# Nanobody design review: a DUF4357 domain

The site on this DUF4357 domain-containing protein from Bacillota posed a problem of mixed chemistry. Its strands presented nonpolar side chains among lysines and a glutamate, and its loops were largely polar or charged. A binder had to cover the hydrocarbon without depriving nearby polar groups of partners.

Target sequence: MLLFMKRKSRKSGQVIEASCKRTNEGFVVLQGSHIETIDSESIPPGIKERRQRAKIDENGILQENILFRSPSYAAAFVIGGHVNGLVEWKTKDGVSLKEIENSEEN

Starting nanobody (VHH): QVQLQESGGGLVQPGGSLRLSCAASGSKFRFDVAGWYRQPPGKQREWVATIFSSGRANYADSVKGRFAISRDNAKNTVYLQMNDLKPEDTAVYYCNAYDVTNESWGQGTQVTVSS

The predicted pose of the binder on its target:
């Protein structure tokens, strides 16, 4: 399942556009995604370290796929701050991951 | 069912150019995220370029400044303009596209850069 994030960063003023794939093992942020280059003060320390080790080019473009255990970690990696991945990750039609997971429980 | 068809591959000399096309067939298919990948001889498939529905394009380091991905929504087609081709660009090139929940791949087109 492919999910998208597109939002304007208040930190950089750039539009951040990224995608991830939901798999049985977690959430894979896909290479080609735009990663916010400026960390917020709220960034989880483990995500800060992962961003420092990731293959990201000078323009903030991810050069590798990265697996995260949770949608919030995947979103925090992209945005550089603490966020709710259930709300931020959406299908192309704007359906949030929270809505998808609620329908799957029924 | 959506099918992706690549075209435009061939033999070209170093420094030459090629334009690859990836056309989607099928009702109502849209390229939400599309990309190009390549598989060099005896190596694993590697990412080349991605284009989002917004038109934003992103590239692997090895092809920046030489390759350009674009899209034509009216023709339901994605392109890869390859300039300043080098022998290391020799590979089978695959287009890849996503809609709603599905990932689709083309069959591949051979690009050979050789004198």
């Amino acid at each position: 399942m492919l999910l998208f994030m597109k939002r304007k960063s208040r930190k950089s003023g750039q539009v951040i556009e990224a995608s991830c794939k939901r798999t049985n093992e977690g959430f894979v942020v896909l290479q080609g995604s735009h990663i916010e280059t400026i960390d917020s003060e709220s960034i989880p320390p483990g995500i800060k370290e992962r961003r420092q080790r990731a293959k990201i080019d000078e323009n903030g473009i991810l050069q590798e796929n990265i697996l995260f255990r949770s949608p919030s970690y995947a979103a925090a990696f992209v945005i550089g701050g603490h966020v709710n991945g259930l709300v931020e990750w959406k299908t192309k039609d704007g359906v949030s991951l929270k809505e998808i997971e609620n329908s799957e429980e029924n | 069912q959506v099918q992706l068809q690549e075209s435009g591959g061939g033999l070209v000399q170093p420094g030459g150019s090629l334009r690859l096309s990836c056309a989607a067939s099928g009702s109502k298919f849209r390229f939400d995220v599309a990309g190009w990948y390549r598989q060099p001889p005896g190596k694993q498939r590697e990412w080349v370029a991605t284009i989002f529905s917004s038109g934003r394009a992103n590239y692997a380091d090895s092809v920046k400044g030489r390759f350009a991905i674009s899209r034509d929504n009216a023709k339901n087609t994605v392109y890869l303009q390859m300039n300043d081709l080098k022998p290391e660009d020799t590979a089978v090139y695959y287009c890849n596209a996503y809609d709603v929940t599905n990932e689709s791949w083309g069959q591949g087109t051979q690009v050979t850069v050789s004198s």

All structures and changes in binding described here were computed, and none was checked by measurement. Numbering is sequential along each chain and follows no antibody scheme. Each step made one substitution in the incumbent, the best design up to that point.

## CDR1, CDR2 and CDR3 around the target's strands

Step 1 assessed F31->I, and the variant was predicted to bind less strongly than the starting design. F31 in CDR1 had no lasting target contact, yet with isoleucine the binder could not be placed reliably. The contacts did not explain this, though the ring may have supported the loop's shape.

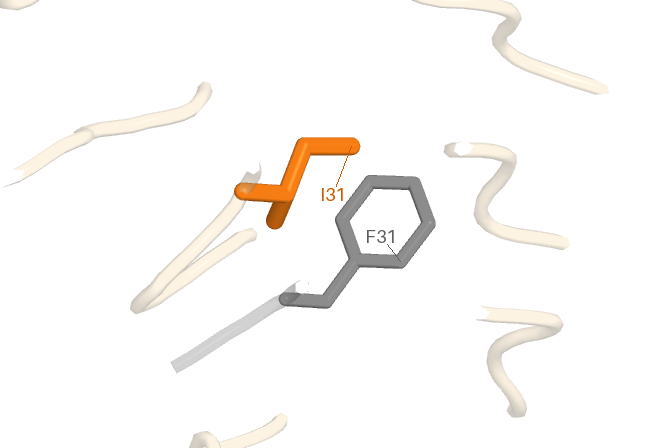
F31->I, with no target residue near enough to draw; close-ups show old side chains in gray, new ones in orange and target residues in blue. The close-ups each come from a single predicted structure, whose polar contacts are dashed; the text follows the consensus of the predictions, so the two can differ.

Modeling suggested that upon D99->M, in step 2, the binder roughly retained its affinity. The CDR3 aspartate had no steady partner on the target, and methionine only grazed target L2, probably burying too little surface to matter. D99 stayed.

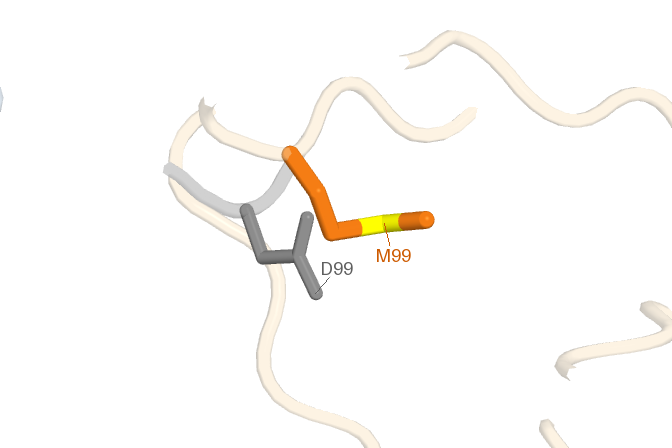
D99->M, with no target residue near enough to draw.

With F52->P, in step 3, the binder was predicted to hold the target less firmly. F52 in CDR2 had rested against target E17 and A18, whereas the proline variant found no dependable pose. Proline removed the aromatic surface and constrained the backbone, and either could have been responsible.

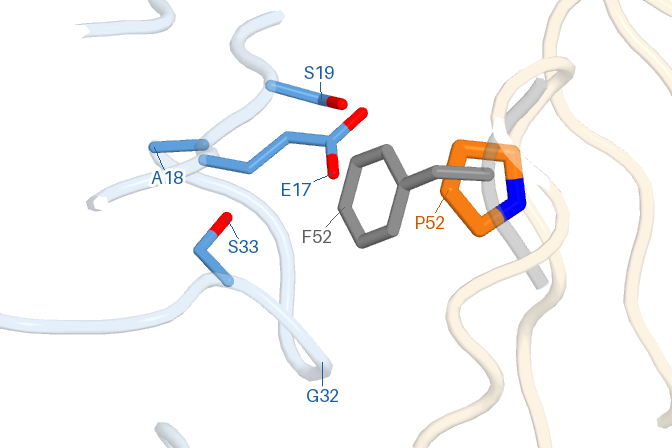
F52->P with target E17, A18, S19, G32 and S33.

In predicted binding, step 4's Y98->L was an improvement over the incumbent. The CDR3 tyrosine had packed against target L2, and leucine kept that contact while also reaching target K21. Binder V100 gained a backbone-to-backbone hydrogen bond with L2, suggesting that the smaller side chain let CDR3 settle against the strand. L98 was carried forward.

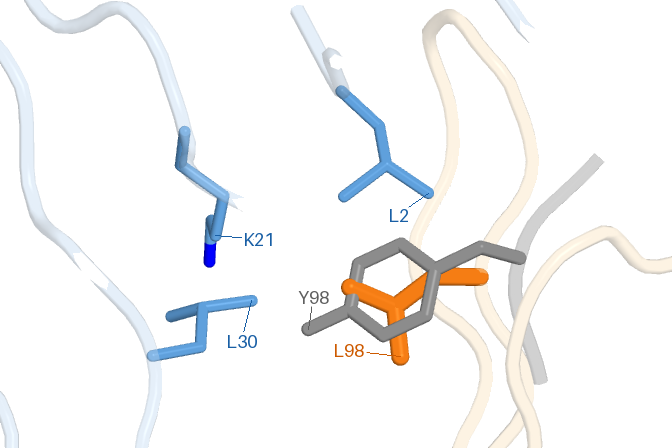
Y98->L with target L2, K21 and L30.

## The CDR2 packing surface

In step 5, the F52->M variant performed far worse than the incumbent in predicted binding. The F52 ring by then lay against target F4 as well as E17 and A18, and methionine left the binding mode uncertain. A flexible nonpolar chain apparently could not stand in for the flat ring.

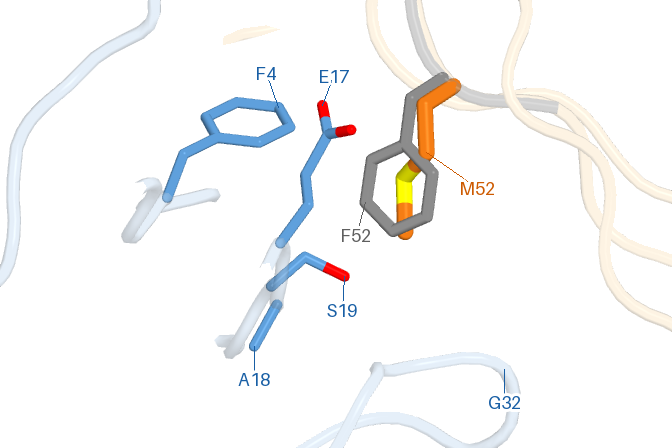
F52->M with target F4, E17, A18, S19 and G32.

Step 6 predicted that T50->W would severely compromise binding. T50 in CDR2 only brushed target Q31 and G32, and the tryptophan variant yielded no convincing complex. Light contact need not mean spare room, and the indole may have crowded the target loop.

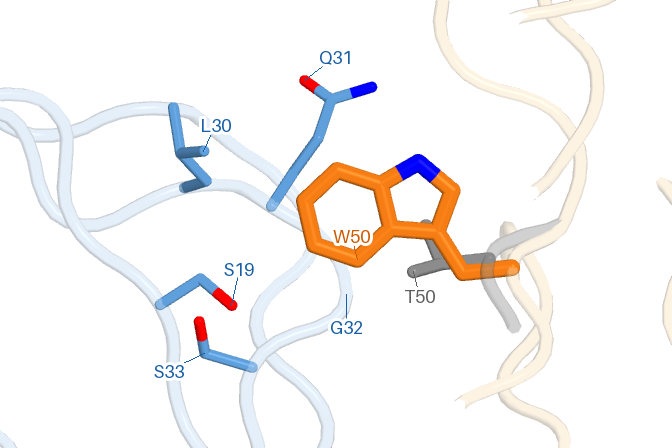
T50->W with target S19, L30, Q31, G32 and S33.

## The patch around target F4 and K92

Step 7 assessed D32->V, which was expected to bind less strongly than the incumbent. D32 in CDR1 had packed against target F4 and K92 and formed a salt bridge with the lysine. Valine gave no reliable pose, perhaps because a branched hydrocarbon suited this partly charged patch poorly.

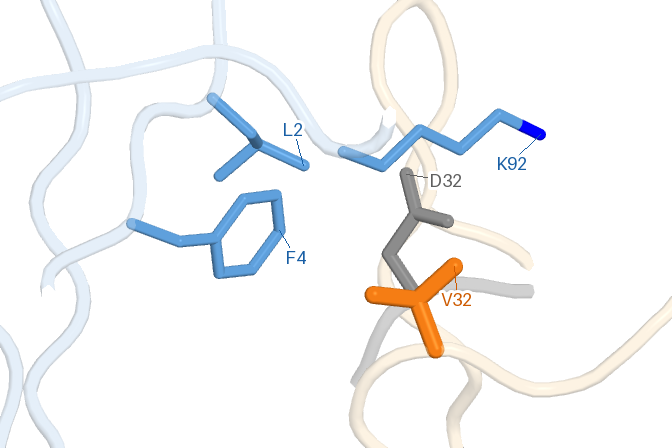
D32->V with target L2, F4 and K92.

Upon D32->M, in step 8, modeling suggested a large loss of affinity. Aspartate's contacts with target F4 and K92 again gave way to an uncertain placement. Together with valine, this pointed to a preference for a short polar residue, without separating charge from shape.

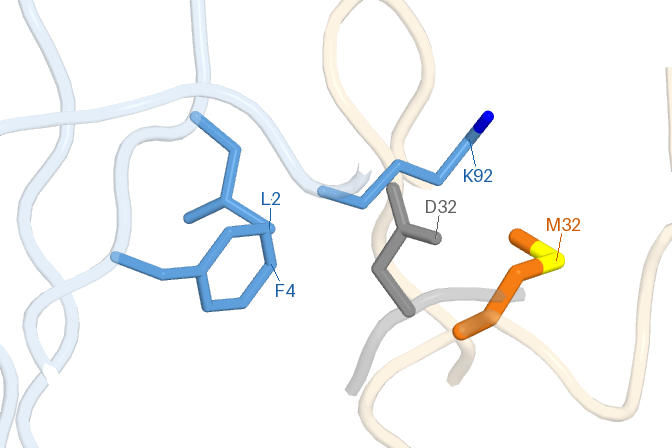
D32->M with target L2, F4 and K92.

With S53->Q, in step 9, the modeled binder held the target about as firmly. The CDR2 serine had packed against target K92, while the longer glutamine merely skimmed it. That contact seemed to contribute little, and S53 remained.

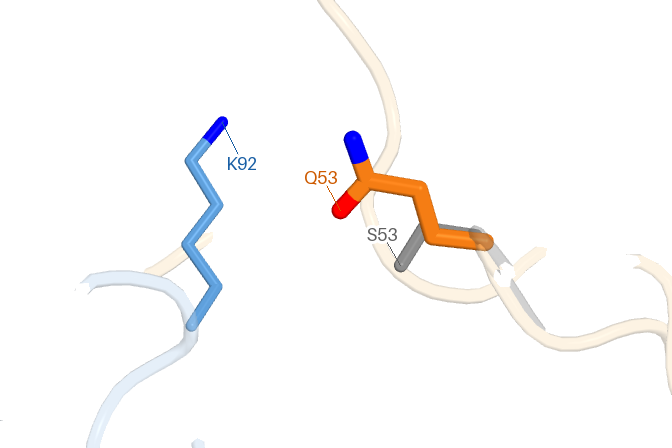
S53->Q with target K92.

## CDR2 against target E17 and the G32 loop

For predicted binding, F52->Y in step 10 was a large setback. Phenylalanine's fit against target F4, E17 and A18 was replaced by no clear arrangement. Tyrosine added only a hydroxyl, which may have lacked either room or a hydrogen-bond partner.

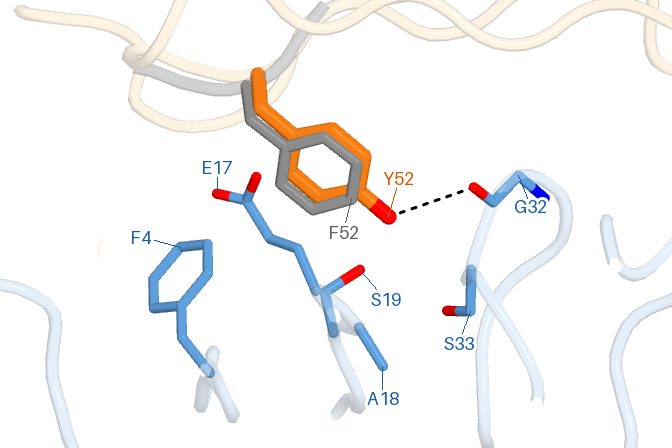
F52->Y with target F4, E17, A18, S19, G32 and S33.

The S54->D variant of step 11 was computed to perform far worse than the incumbent. Binder S54 had hydrogen-bonded to target E17, and with aspartate the complex could not be modeled confidently. Repulsion between neighboring carboxylates was a plausible contributor.

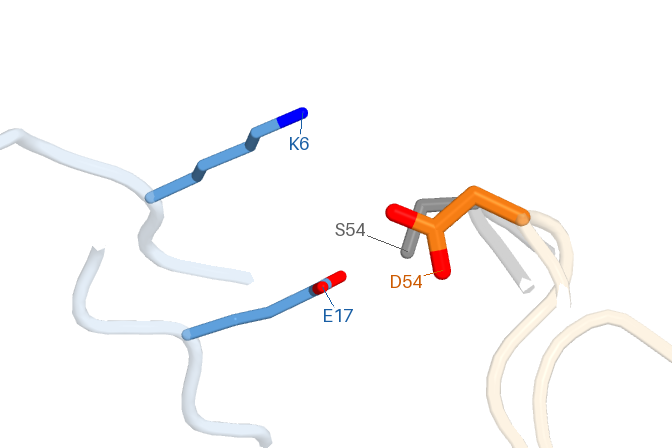
S54->D with target K6 and E17.

Step 12 indicated that S54->N, too, would be expected to impair binding severely. Asparagine is neutral and can donate hydrogen bonds, yet it produced no trustworthy pose to replace serine's link to target E17. Charge alone therefore seemed insufficient to explain this position, and size or geometry probably mattered.

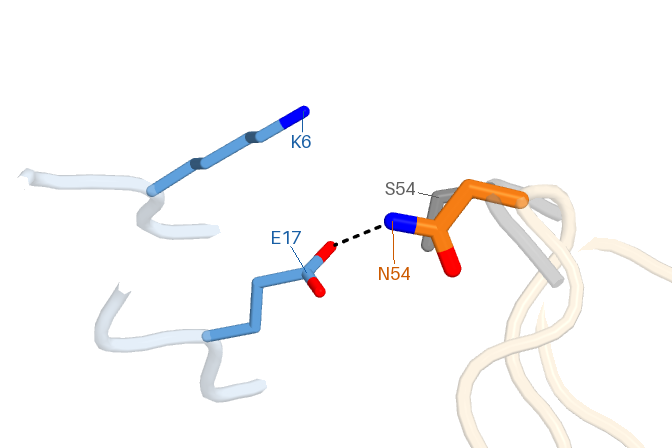
S54->N with target K6 and E17.

Step 13 assessed T50->S, and the variant was predicted to bind far less strongly than the incumbent. Threonine's faint contact with target Q31 and G32 did not explain why losing a methyl group left the pose unresolved. Since tryptophan also fared badly, threonine's particular shape may have supported the binder's own surface.

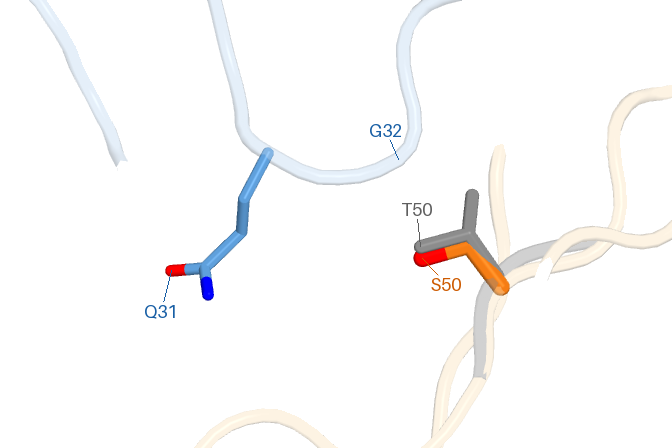
T50->S with target Q31 and G32.

Modeling of S54->A, in step 14, suggested that the binder lost much of its affinity. Alanine removed the hydroxyl that had bonded to target E17, and no settled placement emerged. All the replacements here were consistent with a need for a small side chain bearing a precisely positioned donor.

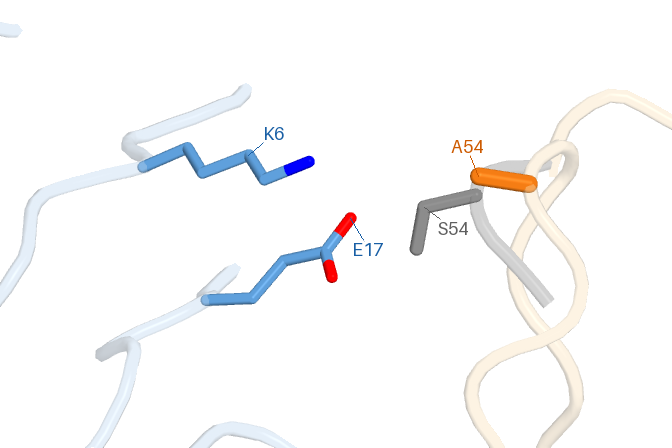
S54->A with target K6 and E17.

## CDR3 and CDR1 along target L2, F4 and the K92 loop

With V100->L, in step 15, the binder was predicted to hold the target more firmly. This CDR3 position kept its backbone hydrogen bond with target L2 and added packing against target T91. Leucine's longer reach probably covered more surface without disturbing the backbone pairing. L100 joined L98 in the incumbent.

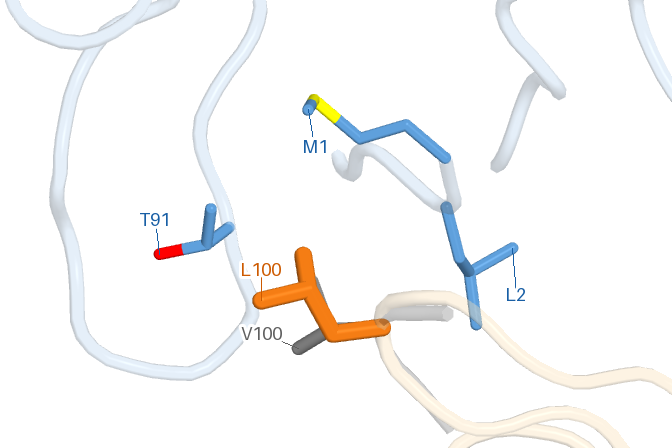
V100->L with target M1, L2 and T91.

R30->S, in step 16, was neither a clear gain nor a clear loss in predicted binding. The CDR1 arginine had placed its positive charge near target K92, whereas serine hydrogen-bonded to that lysine. However, binder S53 lost its packing against K92, as did binder R56 against target H34. The effects may have canceled, and R30 was kept.

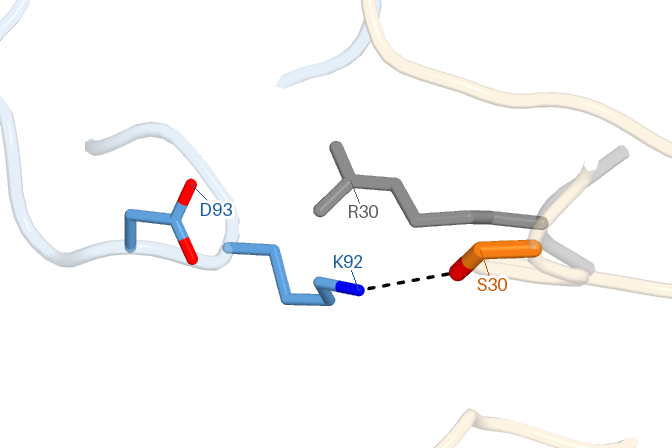
R30->S with target K92 and D93.

In step 17, the V33->L variant performed far better than the incumbent in modeled binding. Both side chains at this CDR1 position packed against target L2 and F4, so new partners did not explain the gain, though leucine may have filled the space more fully. The gain came even as binder D32 lost its salt bridge with target K92, and binder R56 lost its hydrogen bond and packing with target H34. L33 was adopted.

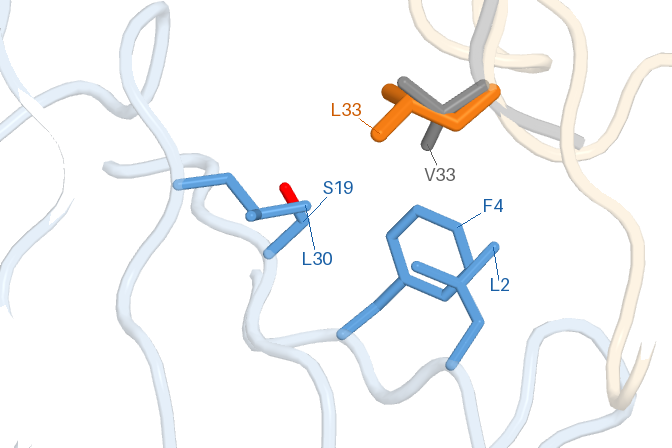
V33->L with target L2, F4, S19 and L30.

Step 18 predicted that F29->S would leave binding essentially untouched. Neither residue at this CDR1 position engaged the target consistently, so the ring appeared dispensable for binding. The incumbent kept F29.

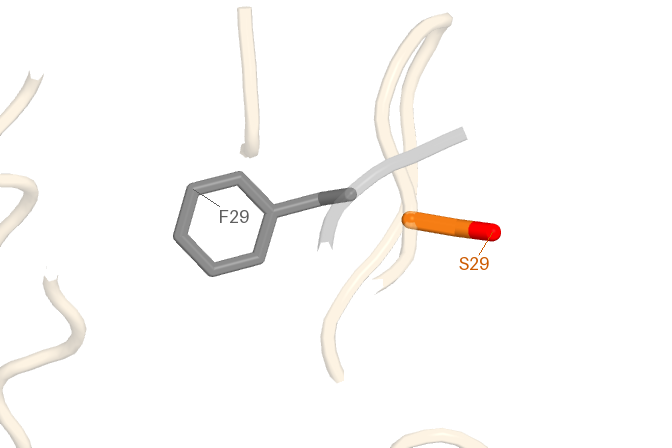
F29->S, with no target residue near enough to draw.

Step 19 assessed L33->T, which was computed to bind far less strongly than the incumbent. Threonine still met target F4 but no longer reached L2. Binder R30 lost a salt bridge with target D93, and binder D32 and S53 lost their packing against target F4 and K92, respectively. Binder R56 regained its contacts with target H34 and binder D61 packed against target Q63, without making up the difference. The order of leucine over valine and threonine suggested a need for nonpolar reach, and L33 stayed.

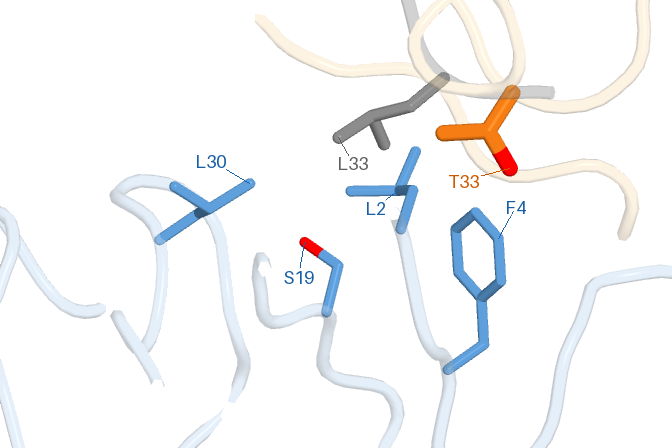
L33->T with target L2, F4, S19 and L30.

## The whole interface

The best design carried V33->L/Y98->L/V100->L. It was predicted to bind far better than the starting nanobody, and its interface was modeled with confidence.

Final sequence: QVQLQESGGGLVQPGGSLRLSCAASGSKFRFDLAGWYRQPPGKQREWVATIFSSGRANYADSVKGRFAISRDNAKNTVYLQMNDLKPEDTAVYYCNALDLTNESWGQGTQVTVSS

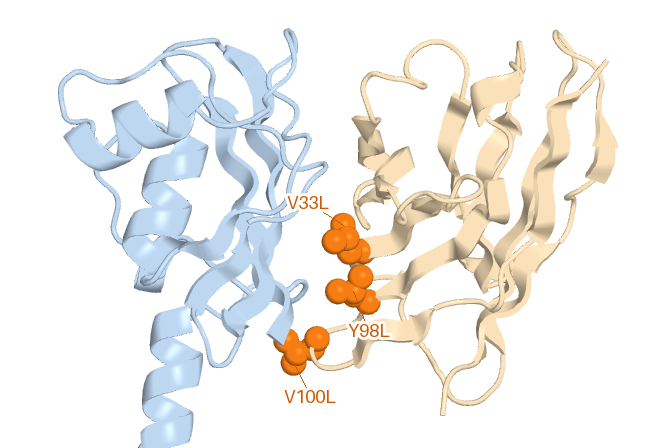
The final complex, with the target in pale blue, the binder in pale orange and the side chains of V33->L/Y98->L/V100->L as orange spheres.

Several binder contacts in this complex were never tested by substitution. W47 lay against target Q31, G32 and Q63. R56 and N58 hydrogen-bonded to the backbone of target V15 and G32, respectively, and the backbones of Y59 and D61 bonded to target Q63. K64 formed salt bridges with target D57 and E58, as did E103 with target K21.

The predictions favored aliphatic packing around target L2, with leucine at binder positions 33, 98 and 100 also reaching target F4, K21 and T91, respectively, and the backbone of position 100 paired with L2. They also favored keeping the binder's plain phenyl ring at 52, small hydroxyl at 54, threonine at 50, aspartate at 32 and phenylalanine at 31. Positions 29, 30, 53 and 99 each tolerated the replacement tried, without clear benefit. The changes to avoid, on this computed evidence, were a short polar residue at 33, hydrophobic residues at 32, and even conservative substitutions at 50, 52 and 54.